How does a small protein hold on to a surface built largely of β-strands? Exposed backbone needs hydrogen-bond partners, nonpolar side chains need cover from water, and charged loops nearby must be accommodated. Our example is a gliding motility-associated-like protein from Taibaiella, possibly just one domain of it, facing an 85-residue minibinder.

The target: MRNKIVLAFFTAVISSTAFAQQEQSVSSCTDKVMHAELVSLDKSFEQQGFSVIMFNSMSMPSGSYVPVQLNMEQGKMYQINFLASKDFQQYNLTLIDKDRKKLINKKVKQGGSNRLSESFAAPYTGNYIIVLSQKVKGQPEACGGISILKSK

The starting binder: MYKLSFFNLDGKIAGKFAADDGKDEFDDDVMMFIVDIIFVAVDKGEAKDFTSKLSDEEFEELFKAYKKGDDISEILEEIKKLKEN

Modelled complex:
């Protein structure tokens, strides 16, 4: 009997990569505080039965557009969460349908909250585009966080 | 200098459009130009990872064509050719 095999097994299990997920955003931006804030915001909706279908942190050049395309299902509820830089001068979130109609069009200026939470009931099954943008004072770019959750 | 890129993000299509002209004002017509391109690219099954760089003159010419109502599919093909160069 060799106790070292049992210890190696437990050590490997404890040192699993379970924590690597929070640093693996496919975005070009890493902001651990923003990431944690977005995770926390999503948890309140997950407790209501929503599931995360997108979660990204992005470097957003000041005044740039970041479009995100997704399919939505008619009759399902979607939660769209955006975290702008705390240094934002303005940020926008626009949801656009296949007929190019703006179904959501939110603009938030400095003095407002850097977090935006929008509920949306999809009127048709198909293609939608969310356009994100932010301006930051005195900086060429800043991080922006987006998550999208879907109801059961 | 304008840089437009599309990429596949975990089964979703995302893009970035960055202008390098010193302006950071939001322009609704520019936003809708980008949106129209993405809708057409998705409908054609052509929304793959690619990057294009446009000169200011190239962007203005394509955007002017868009505002006149030119075929978005043809505009998308021009942008894709710029990626290959």
């Amino acid at each position: 009997m060799r106790n070292k095999i049992v210890l190696a097994f437990f050590t490997a299990v404890i040192s699993s990569t379970a924590f690597a997920q929070q640093e693996q955003s496919v975005s070009s931006c890493t902001d651990k505080v923003m990431h944690a804030e977005l995770v926390s915001l999503d948890k309140s909706f997950e407790q209501q039965g929503f599931s995360v279908i997108m979660f990204n942190s992005m470097s957003m050049p000041s005044g740039s557009y970041v479009p995100v395309q997704l399919n939505m299902e008619q009759g399902k509820m979607y939660q769209i969460n955006f975290l702008a830089s705390k240094d934002f001068q303005q940020y926008n979130l626009t949801l656009i349908d296949k007929d190019r109609k703006k179904l959501i069009n939110k603009k938030v200026k400095q003095g407002g909250s850097n977090r935006l939470s929008e509920s949306f009931a999809a009127p048709y099954t198909g293609n939608y585009i969310i356009v994100l943008s932010q301006k930051v004072k005195g900086q060429p770019e800043a991080c922006g966080g987006i998550s999208i959750l879907k109801s059961k | 200098m304008y840089k437009l890129s599309f990429f596949n993000l975990d089964g979703k299509i995302a893009g970035k459009f960055a202008a390098d002209d010193g302006k950071d004002e939001f322009d609704d017509d520019v936003m809708m130009f980008i949106v129209d391109i993405i809708f057409v690219a998705v409908d054609k099954g052509e929304a793959k990872d690619f990057t294009s760089k446009l000169s200011d003159e190239e962007f203005e010419e394509l955007f002017k064509a868009y505002k006149k109502g030119d075929d978005i599919s043809e505009i998308l093909e021009e942008i894709k050719k710029l990626k290959e160069n």

All structures and binding changes here come from computation, with nothing measured at the bench. The binder begins with its second strand paired to a target strand and its first helix lying alongside. Each step makes replacements in the best design so far, which we call the reference. Residues are the binder's unless assigned to the target.

## Step 1: F26L

F26, in a loop, spreads across the target's G63, Y65, Q90, N92 and S133 to K135. With F26L, predicted binding comes out about equal to the reference. The binder shifts, leucine touches only the target's Y65, and D24 loses its backbone hydrogen bond to the target's K135. The ring's broad reach seems dispensable.

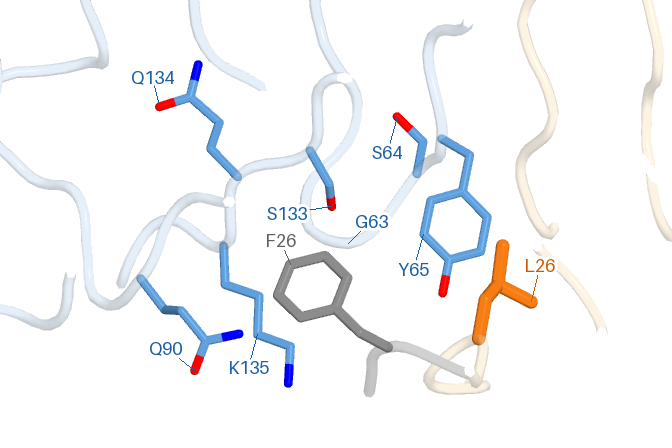
F26L near the target's Y65, Q90 and K135, with the old side chain gray, the new one orange and target residues blue. In every panel, a dashed line is a polar contact in that particular model; the discussion ignores those that don't recur across predictions.

## Step 2: G15N

G15, in the second strand, makes a backbone hydrogen bond with the target's P67. In the model, the G15N variant engages the target about as strongly as the reference does. Asparagine finds no steady partner and the pose moves, so this bond may be individually expendable.

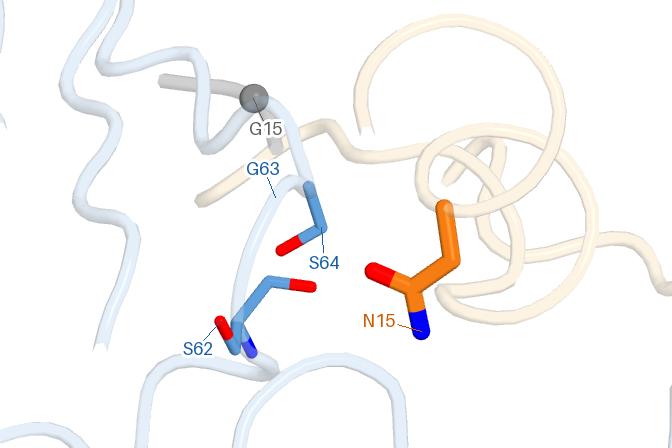
G15N by the target's S62, G63 and S64, with the old binder overlaid on the new pose.

## Step 3: K12W/D24Y/D36W

On the target, second-strand K12 touches I53, M54 and L70, loop residue D24 bonds to K135, and first-helix D36 forms a salt bridge with R100. The model says K12W/D24Y/D36W likely diminishes binding. W12 has no steady contact, Y24 grazes the target's Y65, and W36 rests against the target's R100 without a charge to offer. I13 also loses its backbone pairing. Trading polar bonds for bulk may be the cost, though we cannot apportion it.

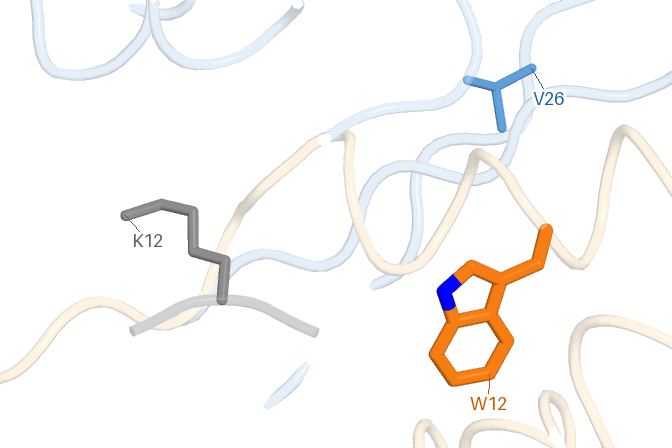
K12W near the target's V26, with the old binder overlaid on the new pose.

## Step 4: G15W

Back to G15 and its bond with the target's P67, now with tryptophan. The predicted hold is neither tighter nor looser. In a shifted pose, the ring lies against that proline but the backbone bond is gone, perhaps an even trade.

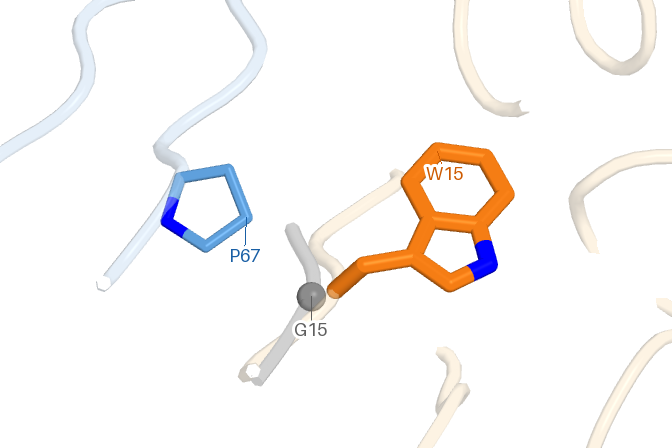
G15W and the target's P67, with the old binder overlaid on the new pose.

## Step 5: A18L

A18, in the second strand, just brushes the target's P61 and S64. The A18L variant brings no predicted gain or loss. Leucine settles against the target's P61, a patch perhaps too small to matter.

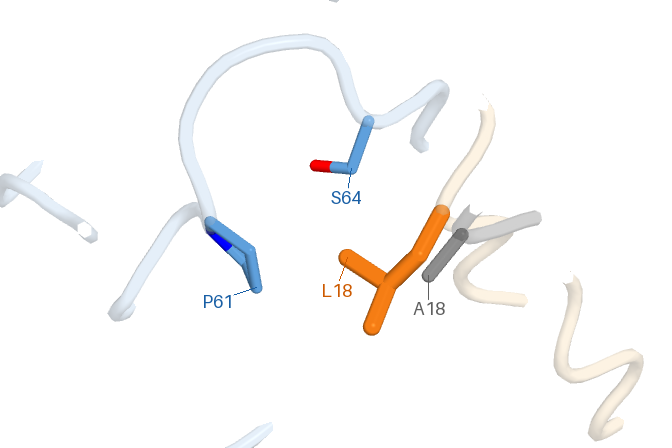
A18L beside the target's P61 and S64.

## Step 6: F17R/E25P/M32S

Second-strand F17 pairs its backbone with the target's Y65, loop residue E25 grazes the target's K135, and first-helix M32 lies on the target's I96 and R100. With F17R/E25P/M32S, predicted binding comes out far weaker. The binder docks differently: R17 loses the pairing, P25 meets the target's K135, and S32 scarcely reaches the target's K102. Disturbing strand and helix together may be too much.

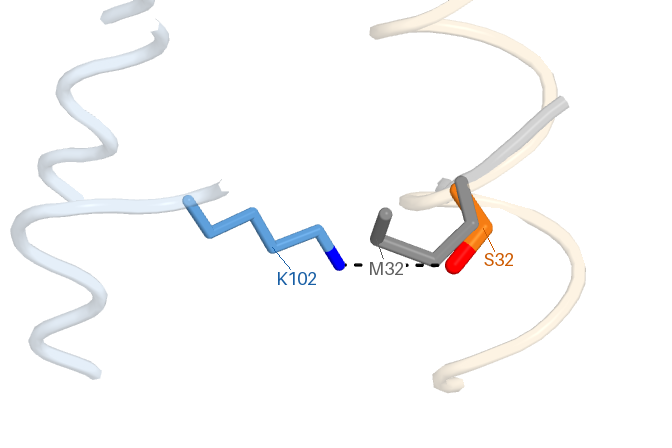
M32S near the target's K102, with the old binder overlaid on the new pose.

## Step 7: F26H/M32E/V35F

Besides F26's broad patch, M32 and its helix neighbor V35 cover the target's I96, with V35 also reaching the target's I129. The F26H/M32E/V35F variant is predicted to engage the target far less strongly. No trustworthy pose emerges, so we have no contacts to read. Charge and extra bulk over a nonpolar patch are plausible causes.

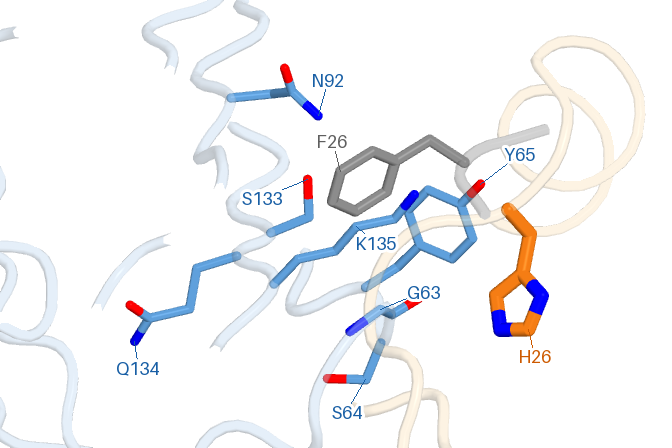
F26H near the target's Y65, N92 and K135, with the variant overlaid on the earlier pose.

## Step 8: L9H/K12N/D36N

First-strand L9 rests on the target's M54 and N56, K12 lies by the same methionine, and D36 pairs with the target's R100. By the model's account, L9H/K12N/D36N likely leaves binding unchanged. H9 disengages and N12 brushes the target's M54 and Q69. N36 hydrogen-bonds to the arginine, suggesting that a neutral partner can serve there.

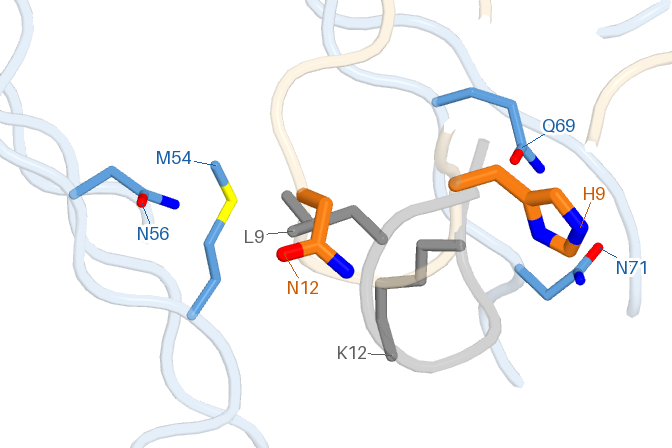
K12N and L9H near the target's M54, N56, Q69 and N71, with the old binder overlaid on the new pose.

## Step 9: L9A

Now L9, on the target's M54 and N56, shrinks to alanine. The modelled grip stays about the same. A9 has no steady contact, and K12 and I13 lose hydrogen bonds as the binder shifts. This end of the interface appears forgiving.

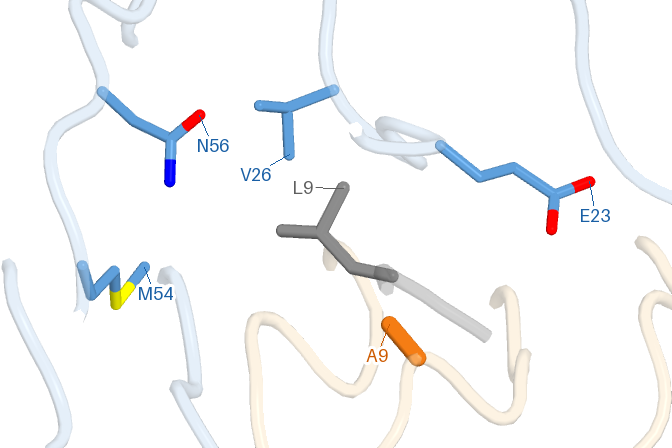
L9A near the target's E23, V26, M54 and N56.

## Step 10: L9M/G15F/E25R

This step alters L9 by the target's M54, G15 opposite the target's P67, and E25 at the target's K135. For L9M/G15F/E25R, we predict neither gain nor loss. M9 lets go, F15 both bonds to and covers the proline, and R25 makes backbone bonds to the target's G63 and Y65. Gains and losses may cancel.

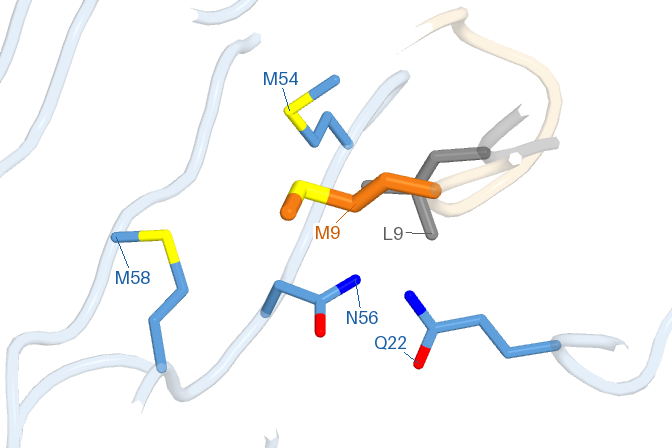
L9M near the target's M54, N56 and M58, with the old binder overlaid on the new pose.

## Step 11: A18V/F26V/D36W

A18 is lightly engaged, F26 has its wide patch, and D36 its salt bridge to the target's R100. With A18V/F26V/D36W, computed binding comes out far weaker. On the target, V18 touches S64, V26 only Y65, and W36 R100, without the bridge. D27 and V30 both lose the target's Y65, which may explain the drop. D36W has now appeared in two weaker variants, but never alone.

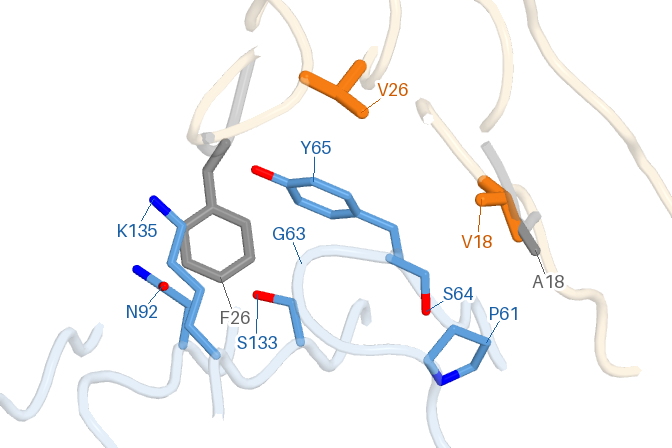
F26V and A18V near the target's P61, S64, Y65 and K135.

## Step 12: G15A/F26L/E84N

G15 offers the target's P67 only backbone, F26 covers the patch around the target's Y65, and E84, in the tail, has no steady contact. In the model, the G15A/F26L/E84N variant engages the target more strongly, and it becomes the reference. A15 keeps the backbone bond and adds packing on the proline. L26 packs against the tyrosine and bonds to it through the backbone, D10 gains a hydrogen bond to the target's N56, and N84 stays clear. A snugger fit along the target strand is plausible, but F26L alone was neutral and neither companion is tested singly.

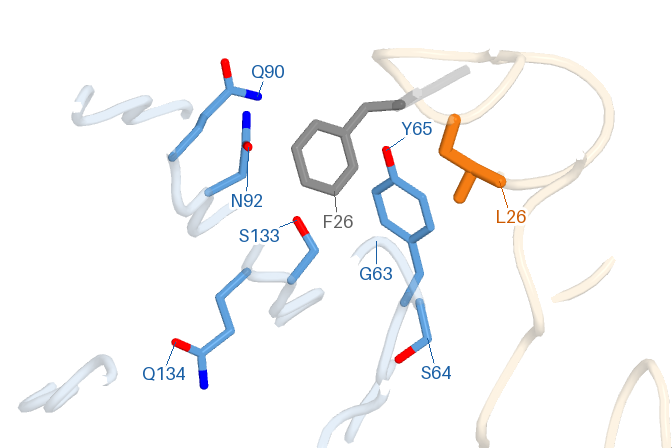
F26L among the target's G63, Y65, Q90 and N92.

## Step 13: K12N

In this reference, K12 touches the target's M54 and Q69 and hydrogen-bonds to the target's N71. The model says K12N likely enhances binding, so we carry it forward. N12 gives up that bond but keeps both other contacts. As the binder shifts, L9, D10 and A18 pick up the target's M58, M54 and P61, respectively. A shorter side chain may let the strands settle, though context seems to matter: step 8 included K12N and gained nothing.

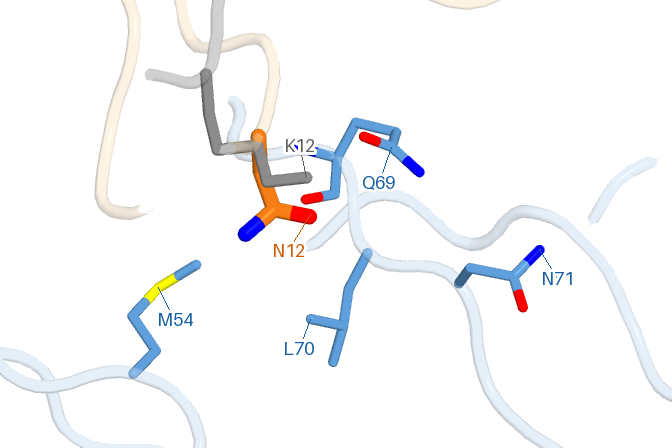
K12N near the target's M54, Q69 and N71, with the old binder overlaid on the new pose.

## Step 14: M31K/K81A/K83A

First-helix M31 lies on the target's Y65 and V131, while K81 and K83, near the C-terminus, have no steady contacts. With M31K/K81A/K83A, the predicted hold loosens. K31 keeps only the tyrosine, L26 loses its backbone bond, and both alanines stay clear. Charge on a nonpolar patch is the natural suspect, though it is not isolated.

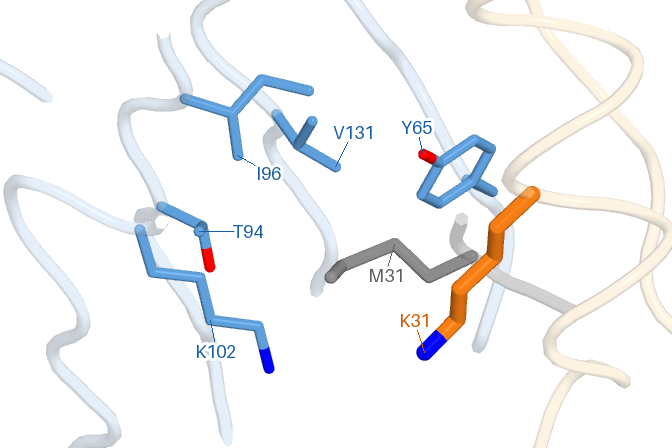
M31K near the target's Y65, I96 and V131.

## Step 15: A14P

A14, within the second strand, sits against the target's V68. We drop the A14P variant, whose predicted binding is far worse. The binder adopts a different pose, with P14 making no steady contact. Proline lacks an amide hydrogen and constrains the backbone, so it probably distorts the pairing strand.

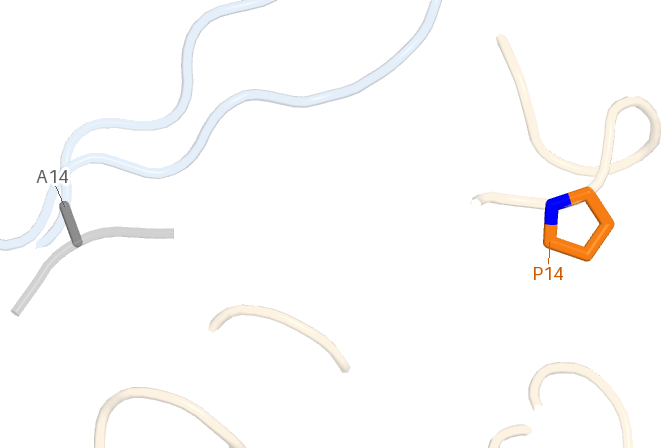
A14P, with the old binder overlaid on the new pose and no target residue close enough to draw.

## Step 16: K16L

K16, also in that strand, hydrogen-bonds to the backbone of the target's S59 and touches the target's P61. With K16L, predicted binding comes out level with the reference. Leucine loses the bond but contacts the target's S25, V26 and P61, so packing may compensate.

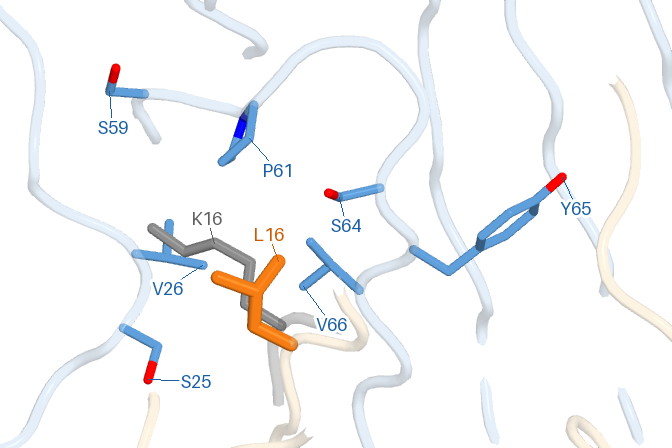
K16L near the target's S25, V26, S59 and P61.

## Step 17: K16L/F17L/K81A

K16 has those same contacts, F17 pairs with the target's Y65, and K81, in the third helix, has no steady partner. The K16L/F17L/K81A variant is expected to engage the target less strongly. L16 keeps the target's P61 and L17 keeps the pairing, while F7, L9 and A18 lose contacts. Since K16L alone was neutral, F17L, K81A or the combination seems responsible, but the contacts do not settle which.

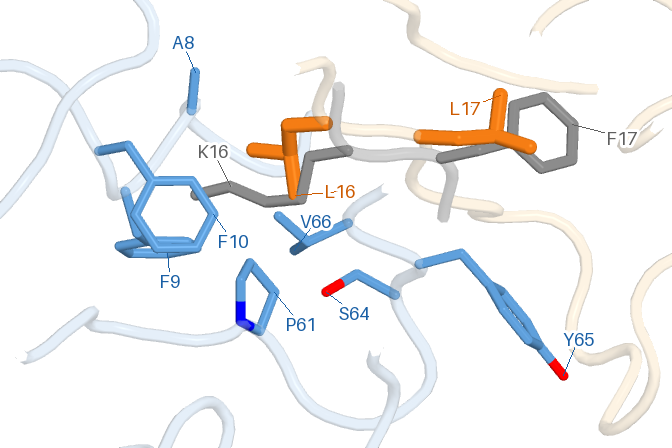
K16L and F17L near the target's P61, S64, Y65 and V66.

## What this target wants

The best design is that of step 13, carrying K12N/G15A/F26L/E84N. It has a confidently modelled interface and is predicted to bind far better than the start.

The final binder: MYKLSFFNLDGNIAAKFAADDGKDELDDDVMMFIVDIIFVAVDKGEAKDFTSKLSDEEFEELFKAYKKGDDISEILEEIKKLKNN

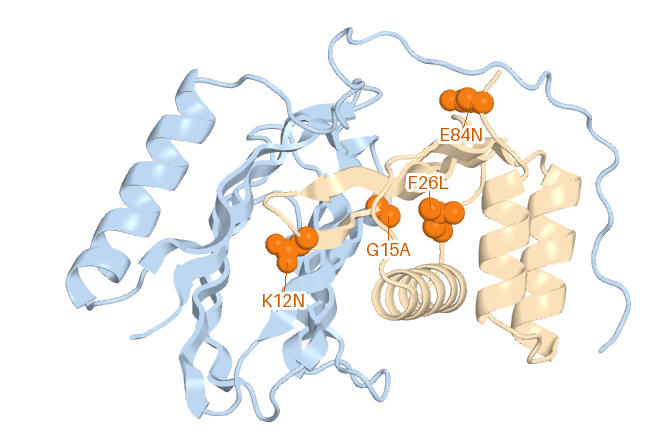
The final complex, with the target pale blue, the binder pale orange and the side chains changed from the start as orange spheres.

The predictions favor an intact second strand, with I13, A15 and F17 bonding through their backbones to the target's Q69, P67 and Y65. The favored design has compact asparagine at 12, alanine at 14 and 15, and phenylalanine retained at 17. Positions 9, 15, 16 and 18 tolerate other side chains without predicted gain.

Beside that strand, the predictions favor a nonpolar helix face: M31, M32, V35, I38 and F39 cover the target's Y65, P67, I96, I129 and V131. Leucine suffices at 26, against the tyrosine. At the rim, acidic D28 and D36 meet the target's K102 and R100, although asparagine at 36 appears acceptable.

The clearest thing to avoid is proline at 14. Charged or small polar residues at 31 and 32, bulky aromatics at 12, 35 and 36, and replacements of F17 also accompany weaker predicted binding, but only in combinations, so those warnings are provisional.